A tyrosine stands out on one helix of this DUF982 domain-containing protein from the Rhizobium/Agrobacterium group, with acidic residues to one side and a run of aliphatic side chains to the other. A nanobody (VHH) was designed against this surface and then mutated by a script. All structures and binding effects described here are model predictions, and experiments might show something different.

Target sequence: MERDNLHIFSPVIISLGDANPDRTISSVEEAAEELLTEWPIDDGDRYYEAVKACLDCITSNADPDFARTAFVQAAEEAGMSIKGDIFRHL

Starting nanobody: QVQLVESGGGLVQPGGSLRLSCVASGFTSDYLTSNWFRQAPGKEREFVAGVLVEANAIYYADSVKGRFTVSRDDAKNTVYLQMNSLKPEDTGVYYCKRRLIGSSYALWGQGTQVTVSS

This is the structural model for those sequences.
Amino acid sequence: MERDNLHIFSPVIISLGDANPDRTISSVEEAAEELLTEWPIDDGDRYYEAVKACLDCITSNADPDFARTAFVQAAEEAGMSIKGDIFRHL
Amino acid sequence: QVQLVESGGGLVQPGGSLRLSCVASGFTSDYLTSNWFRQAPGKEREFVAGVLVEANAIYYADSVKGRFTVSRDDAKNTVYLQMNSLKPEDTGVYYCKRRLIGSSYALWGQGTQVTVSS
């Protein structure tokens, strides 16, 4: 029997610019993949915190919303546009 | 104190295979991520493959999926990149990049040259 491996959160839409399609991120696993594979700036404190929050959720079942918040902050640090985000300040 | 050393690069014909190693020297530490990047002459460095270490979540660039495999030997503090079905466009210097837990600062190796040429 497999456990549910996806840690779902309310979607975040990130924009990398007009030439690229928007990306919809709706799980901790998708956020981690985005951070590791496609992130334009990986030397910031918010980047580190986002990767760590994703790890903590995957390995220790921490609340996915903590990873979501950290991911949004890393996106803002990298200069991305955030669409559909309703709870950035909680 | 900790240094990363890549090895295993070389000249290989198209369709061939190479196995790269990245050894962390010095003290054993907990890593958050262990990644491989590559850079062809005149191009920017690009992501190849990586792992979110404690989750063992492995990711690949689309251009290498199905051909490259990341693995680890934690007892030797080593990360591997097995490269199969190599193509001329895989040519470049391959770099290991690892990020320690507790540090916003990543470590880079010196790189190892991979040349795929007929």

Residues are numbered sequentially along each chain, without an antibody numbering scheme. The tyrosine, target Tyr48, shared its helical stretch with Asp45, Tyr47, Val51, Lys52, Leu55, Ile58 and Thr59. Another helix contributed Ala32, Glu33, Leu36 and Thr37, and the connecting loop carried Asp42. Initially, binder Leu32 in CDR1 lay against target Tyr48, Val51, Lys52 and Leu55, while binder Tyr59 in CDR2 covered the other helix. In CDR3, Lys97 and Arg99 formed salt bridges with target Asp42. Each mutant was compared with the parent sequence, meaning the best design up to that point.

The first mutant, p.Tyr31Phe+p.Ser104His, strengthened the modelled interaction. Binder position 31 in CDR1 had no persistent contact with either side chain. In CDR3, His104 kept the serine's hydrogen bond to target Asp45 and added packing against Asp45 and Tyr48. An imidazole offers both a donor and a flat surface, which may explain the gain, although the mutations were not separated. Both entered the parent sequence.

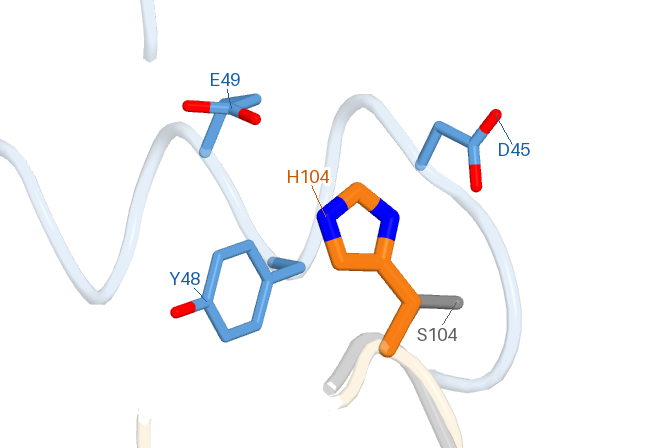
The p.Ser104His mutation near target Asp45, Tyr48 and Glu49, with the old side chain in gray, the new one in orange and target residues in blue. In every panel, a dashed line is a polar contact in that particular model; some don't hold up in repeat predictions, and the text doesn't count them.

With p.Thr33His+p.Arg99Met+p.Ile101Thr+p.Ser103Ala, the modelled interaction became much weaker. His33 in CDR1 stayed on target Leu36 and gained a hydrogen bond to Tyr47, while CDR3 positions 101 and 103 remained marginal. Met99 still met target Tyr47 but lost the arginine's contact with Tyr48 and its hydrogen bond to the Asp42 backbone. The salt bridge from binder Lys97 to target Asp42 also disappeared, so poorer anchoring of the acidic loop was one plausible cause.

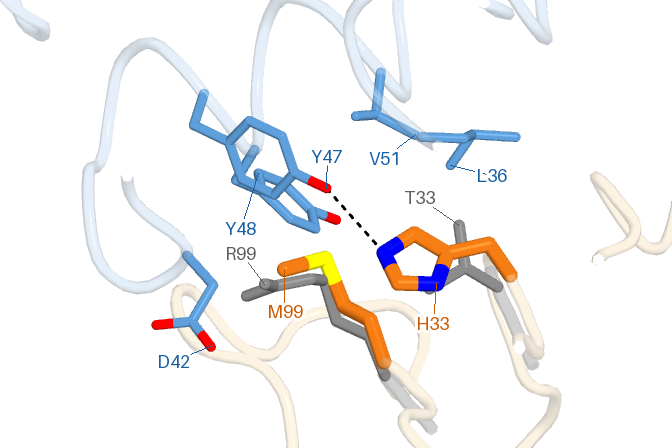
The p.Arg99Met and p.Thr33His mutations among target Leu36, Asp42, Tyr47, Tyr48 and Val51.

The mutant p.Leu32Phe+p.Arg99Tyr+p.Gly102Met+p.His104Met also gave a far weaker modelled interaction, and no reliable binding arrangement emerged. All the replaced residues had touched target Tyr48, binder Gly102 in CDR3 through a backbone hydrogen bond. Added bulk could have crowded that ring, but no individual mutation could be blamed.

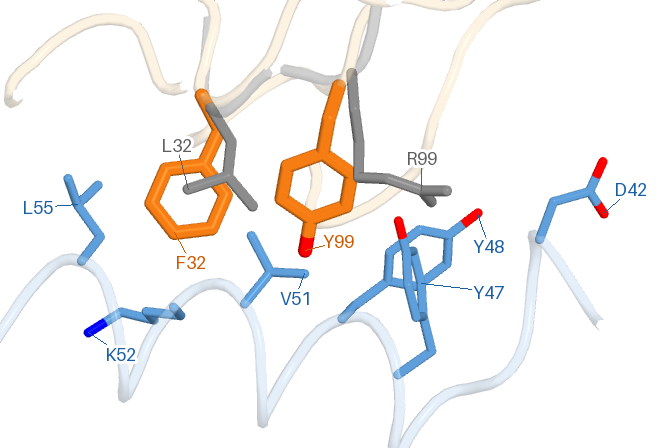
The p.Leu32Phe and p.Arg99Tyr mutations with target Asp42, Tyr47, Tyr48, Val51, Lys52 and Leu55.

Introducing p.Leu52Asp+p.Leu100Asp+p.Gly102Phe+p.Ser103Gly sharply weakened the modelled interaction, and the nanobody could not be placed with confidence. Binder Leu52 in CDR2 had rested on target Leu55, a poor neighbour for a carboxylate. In CDR3, Leu100 and Ser103 had only grazed target Tyr48, but Gly102 had been bonded to it and might have had no room for a ring.

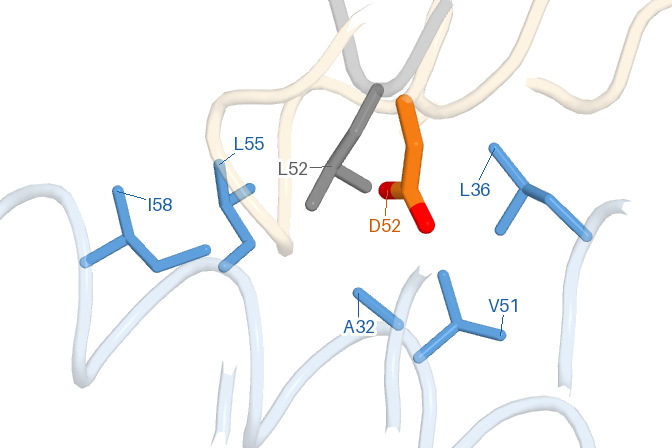
The p.Leu52Asp mutation, overlaid on the parent's pose, near target Ala32, Leu36, Val51, Leu55 and Ile58.

The single mutation p.Asn35Arg made the modelled interaction stronger. The asparagine, at the end of CDR1, had scarcely reached target Leu36. Arginine packed against that leucine, donated a hydrogen bond to its backbone and formed a salt bridge with target Asp42. A long aliphatic stem with a cationic tip appeared well suited to a spot where a hydrophobic residue adjoins an acidic loop. Arg35 was carried forward.

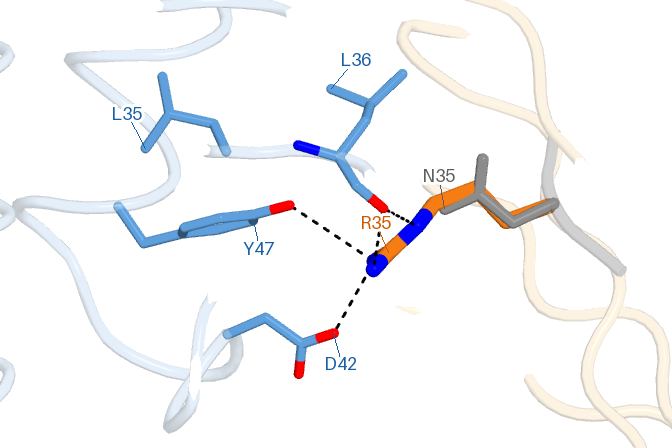
The p.Asn35Arg mutation beside target Leu35, Leu36, Asp42 and Tyr47.

When p.Arg35Met followed, the modelled interaction weakened. Methionine preserved the packing on target Leu36 but could supply neither the hydrogen bond nor the salt bridge, and new packing of binder Lys97 on target Asp42 did not compensate. This suggested that the guanidinium group mattered beyond the arginine's length, and Arg35 was retained.

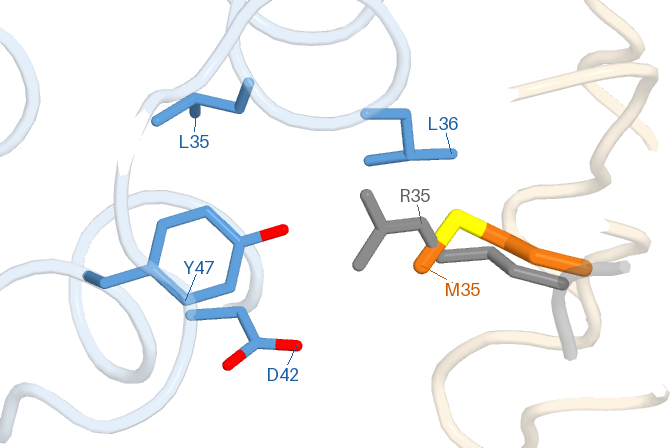
The p.Arg35Met mutation beside target Leu35, Leu36, Asp42 and Tyr47.

Under p.Ala57Ile, the modelled interaction was essentially unchanged. The larger CDR2 side chain reached target Ile58, which alanine had not, and binder His104 gained a hydrogen bond to target Glu49. However, binder Ala55 lost its own contact with target Ile58, so one hydrophobic contact may simply have replaced another. The parent sequence stayed as it was.

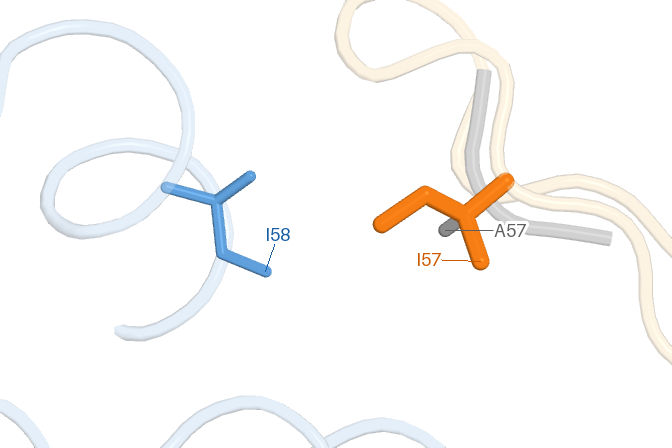
The p.Ala57Ile mutation next to target Ile58.

The CDR3 pair p.Ile101Tyr+p.Tyr105Pro likewise left the modelled interaction about level. Ile101 had only brushed target Tyr48 and Lys52, whereas Tyr101 packed on Lys52 and Leu55; position 105 made no lasting contact in either form. Possibly offsetting this, binder Leu32 left target Lys52, binder Ala55 left target Ile58, and binder His104 lost its hydrogen bond to target Asp45. The pair was not adopted.

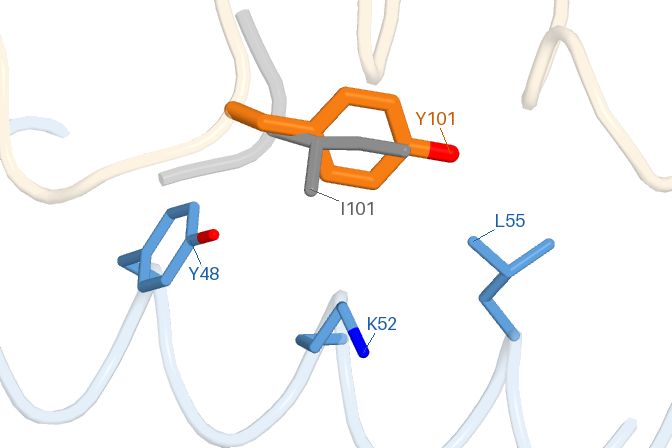
The p.Ile101Tyr mutation with target Tyr48, Lys52 and Leu55.

No appreciable change in the modelled interaction accompanied p.Ile58Leu. Neither isomer at this binder CDR2 position engaged the target steadily, consistent with a conservative exchange outside the interface. The parent sequence was kept.

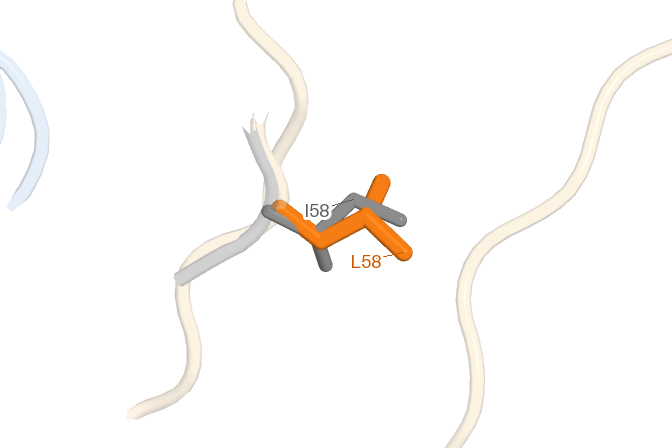
The p.Ile58Leu mutation, with no target residue near enough to be drawn.

For p.Leu32Tyr+p.Arg35Tyr+p.Tyr59Trp+p.Leu100Val, the modelled interaction was far weaker, with no dependable pose. The mutations removed the Arg35 charge facing target Asp42 and enlarged both binder Leu32, on the Tyr48 helix, and binder Tyr59, on target Glu33, Leu36 and Thr37. Position 100 had been peripheral. Crowding and the missing charge were both plausible causes.

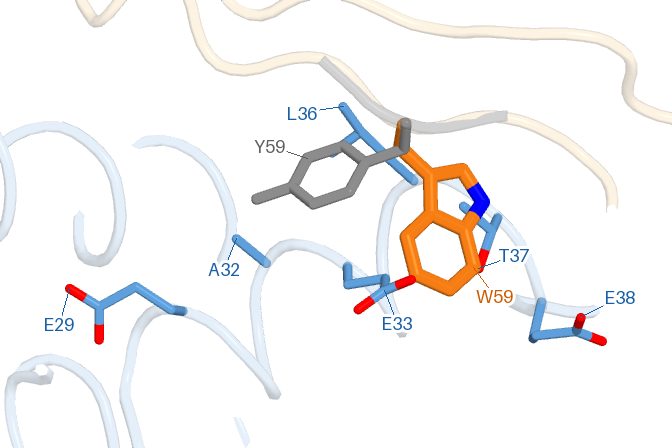
The p.Tyr59Trp mutation, overlaid on the parent's pose, near target Ala32, Glu33, Leu36 and Thr37.

The modelled interaction held roughly steady with p.Glu54Asn+p.Ser103Asp. In CDR2, Glu54 had packed on target Leu55, while the shorter asparagine only skimmed Leu55 and Thr59. Asp103 in CDR3 stayed as loosely associated with target Tyr48 as serine had been. Both positions seemed to lie on a tolerant rim, and neither mutation was kept.

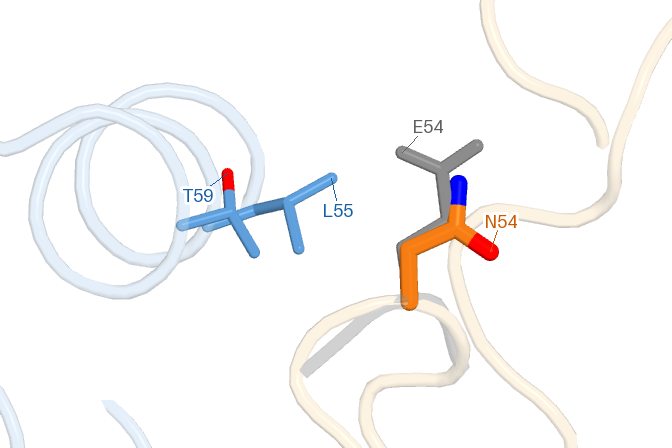
The p.Glu54Asn mutation near target Leu55 and Thr59.

Combining p.Ala55Tyr+p.Leu100Val produced a much weaker modelled interaction. Tyr55 in CDR2 packed on target Ile58 as alanine had, and Val100 in CDR3 remained at the fringe of target Tyr48. The contacts did not explain the loss.

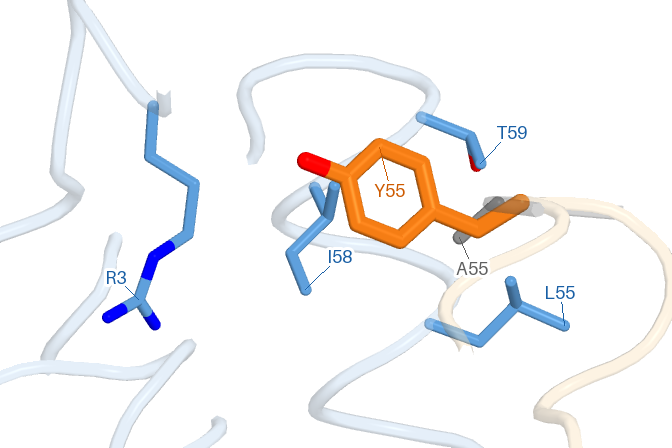
The p.Ala55Tyr mutation with target Arg3, Leu55, Ile58 and Thr59.

The mutation p.Thr33Asp made little difference to the modelled interaction. Threonine at this CDR1 position had packed on target Leu36, whereas aspartate only lightly touched Leu36 and Val51. The threonine's packing therefore appeared to contribute little, although it remained in the parent sequence.

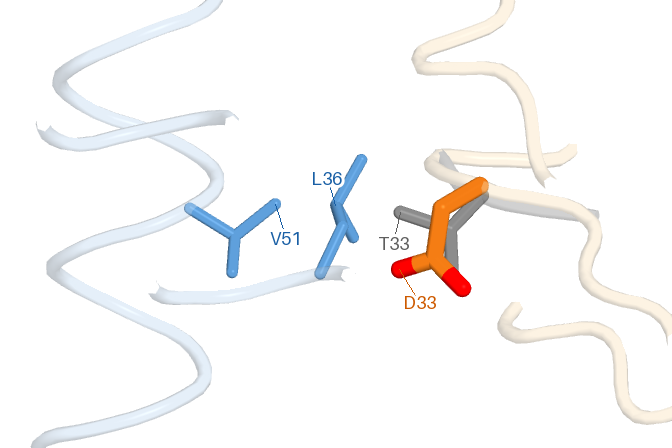
The p.Thr33Asp mutation near target Leu36 and Val51.

The mutant p.Leu32Tyr+p.Thr33Ser+p.Leu52Phe+p.Gly102Asp greatly weakened the modelled interaction and yielded no trustworthy complex. Besides shortening residue 33 beside target Leu36, it replaced both binder leucines that had met target Leu55 with aromatic rings. It also put a charged side chain on the residue whose backbone had bonded to target Tyr48. Any of these might have disturbed the fit.

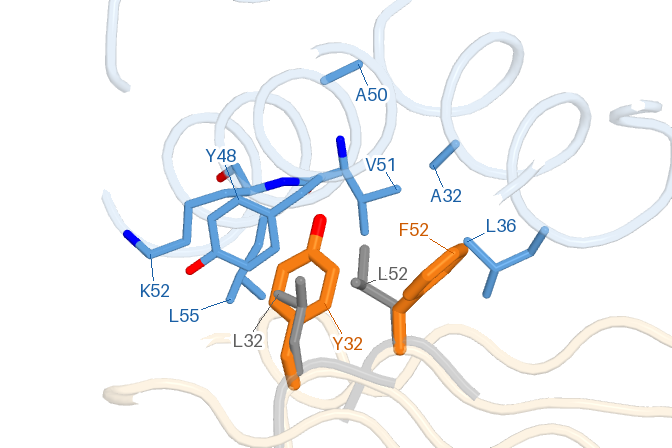
The p.Leu32Tyr and p.Leu52Phe mutations, overlaid on the parent's pose, near target Leu36, Tyr48, Val51, Lys52 and Leu55.

With p.Ala57Ile+p.Ile58Leu+p.Ile101Tyr+p.Tyr105Pro, the modelled interaction grew stronger, although these mutations had been neutral in smaller sets. Binder Ile57 packed on target Ile58, and binder Tyr101 on target Lys52 and Leu55, taking over surfaces vacated by binder Ala55 and Leu32. Binder Leu58 and Pro105 made no steady contact. Unlike in the earlier CDR3 pair, His104 kept its hydrogen bond to target Asp45. Broader coverage of the helix with that bond intact may account for the gain, but the credit belonged to the combination, which became the parent sequence.

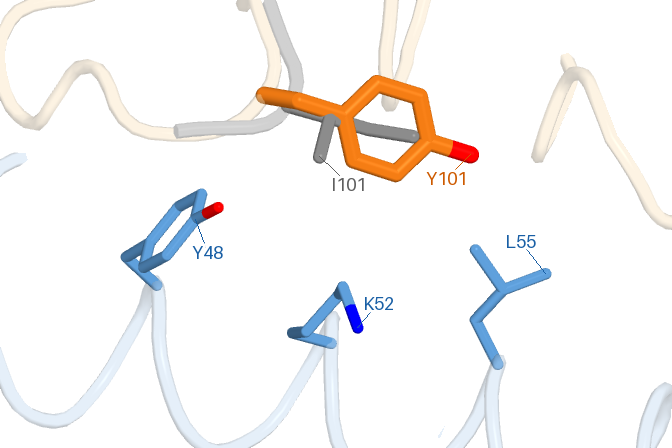
The p.Ile101Tyr mutation beside target Tyr48, Lys52 and Leu55.

A large drop in the modelled interaction followed p.Leu32Gly+p.Arg35Asn, and the pose became uncertain. Glycine removed the CDR1 side chain that had covered target Tyr48 and Val51, while the return to asparagine withdrew the group linking target Leu36 and Asp42. Losing support on both helices at once was a likely explanation.

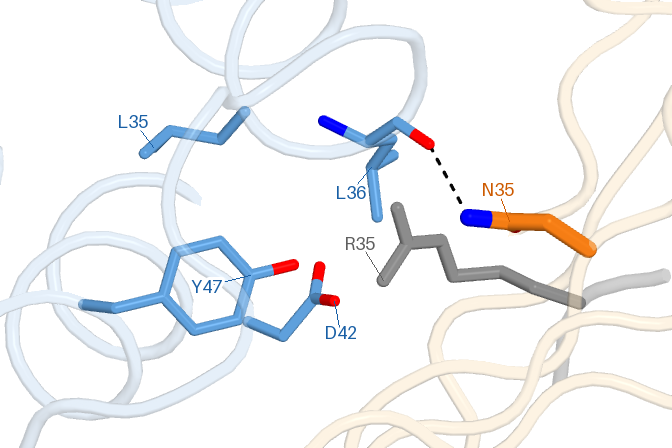
The p.Arg35Asn mutation near target Leu35, Leu36, Asp42 and Tyr47.

On its own, p.Arg35Gly weakened the modelled interaction. The packing and hydrogen bond to target Leu36 vanished, along with this residue's salt bridge to Asp42. Together with the asparagine and methionine results, this supported a need for both reach and a charged, hydrogen-bonding tip. The arginine stayed.

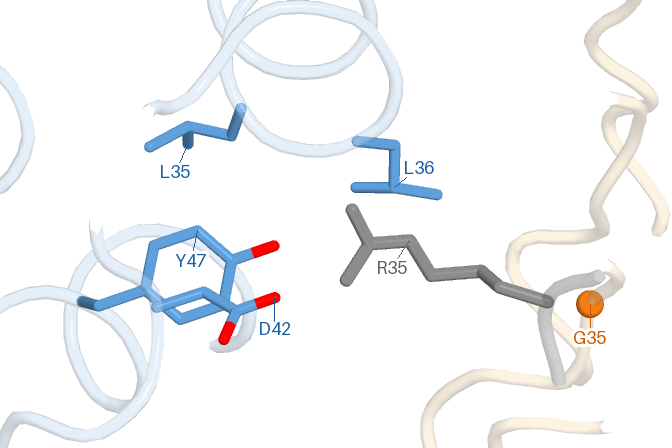
The p.Arg35Gly mutation near target Leu35, Leu36, Asp42 and Tyr47.

The modelled interaction was markedly weaker for p.Ala55Trp+p.Tyr59Phe+p.Arg99Thr+p.Tyr101Leu. In CDR2, Trp55 gained packing on target Leu55, but Phe59 kept only Leu36 from the tyrosine's footprint on target Ala32, Glu33, Leu36 and Thr37. In CDR3, Thr99 lost the hydrogen bond to target Asp42 and the packing on Tyr47 and Tyr48, and Leu101 no longer covered Lys52 and Leu55. The decline probably reflected this widespread erosion.

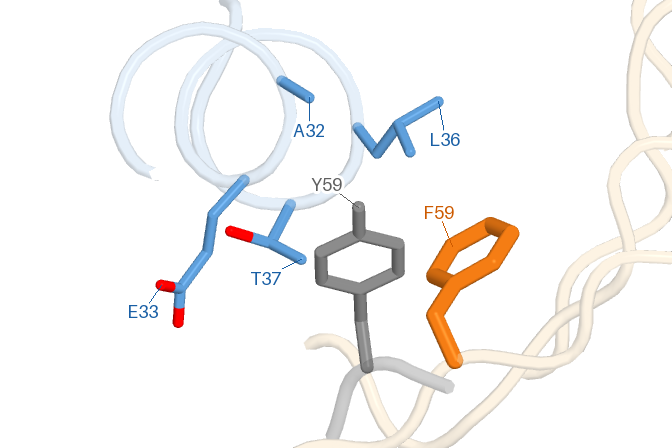
The p.Tyr59Phe mutation with target Ala32, Glu33, Leu36 and Thr37.

Replacing residues as p.Leu32Trp+p.Val51Met+p.Arg99Tyr+p.His104Val left the modelled interaction far weaker. Tyr99 reproduced the arginine's contacts, though without its charge, and Met51 in CDR2 stayed marginal to target Leu36. Trp32 kept target Tyr48 but traded Val51 for Lys52, while binder Tyr101 lost target Lys52 and Leu55, perhaps displaced by the indole. Val104, lacking a side-chain donor, lost target Asp45 altogether.

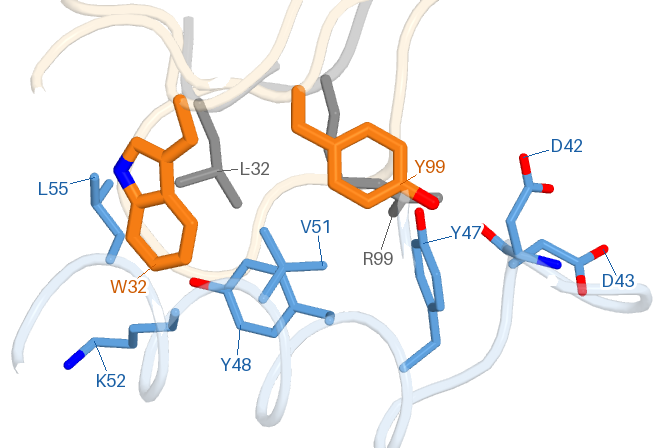
The p.Arg99Tyr and p.Leu32Trp mutations among target Asp42, Tyr47, Tyr48, Val51, Lys52 and Leu55.

The best design overall thus carried p.Tyr31Phe+p.Asn35Arg+p.Ala57Ile+p.Ile58Leu+p.Ile101Tyr+p.Ser104His+p.Tyr105Pro. Its modelled interaction was much stronger than that of the starting nanobody, and its interface was predicted with confidence.

Final sequence: QVQLVESGGGLVQPGGSLRLSCVASGFTSDFLTSRWFRQAPGKEREFVAGVLVEANILYYADSVKGRFTVSRDDAKNTVYLQMNSLKPEDTGVYYCKRRLYGSHPALWGQGTQVTVSS

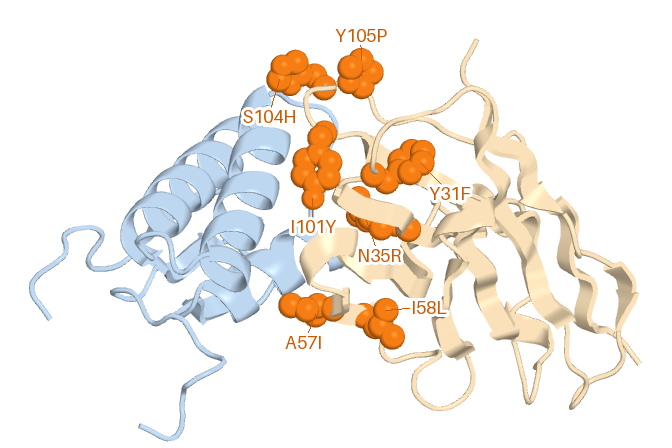
The whole final complex, with the target in pale blue, the binder in pale orange and side chains that differ from the start as orange spheres.

Against this target, the predictions favored cationic, hydrogen-bonding side chains facing the acidic loop. The clearest case was binder Arg35, which joined target Leu36 to Asp42, accompanied by Lys97 and Arg99. A donor such as His104 suited target Asp45. Along the Tyr48 helix, the favored designs had moderately sized aliphatic residues at binder positions 32 and 52, with Tyr101 and Ile57 extending the coverage as part of a combination. Binder Tyr59 spanned the other helix, and Gly102 presented its backbone to target Tyr48. Positions 33, 54, 58 and 103 accepted at least some substitutions.

The predictions disfavored short or uncharged residues at binder position 35. They also argued against replacing Arg99 or Gly102, putting an aromatic ring or glycine at position 32, putting a ring or charge at position 52, and adding bulk at position 55. These further cautions came only from mutants with several mutations and were correspondingly less certain.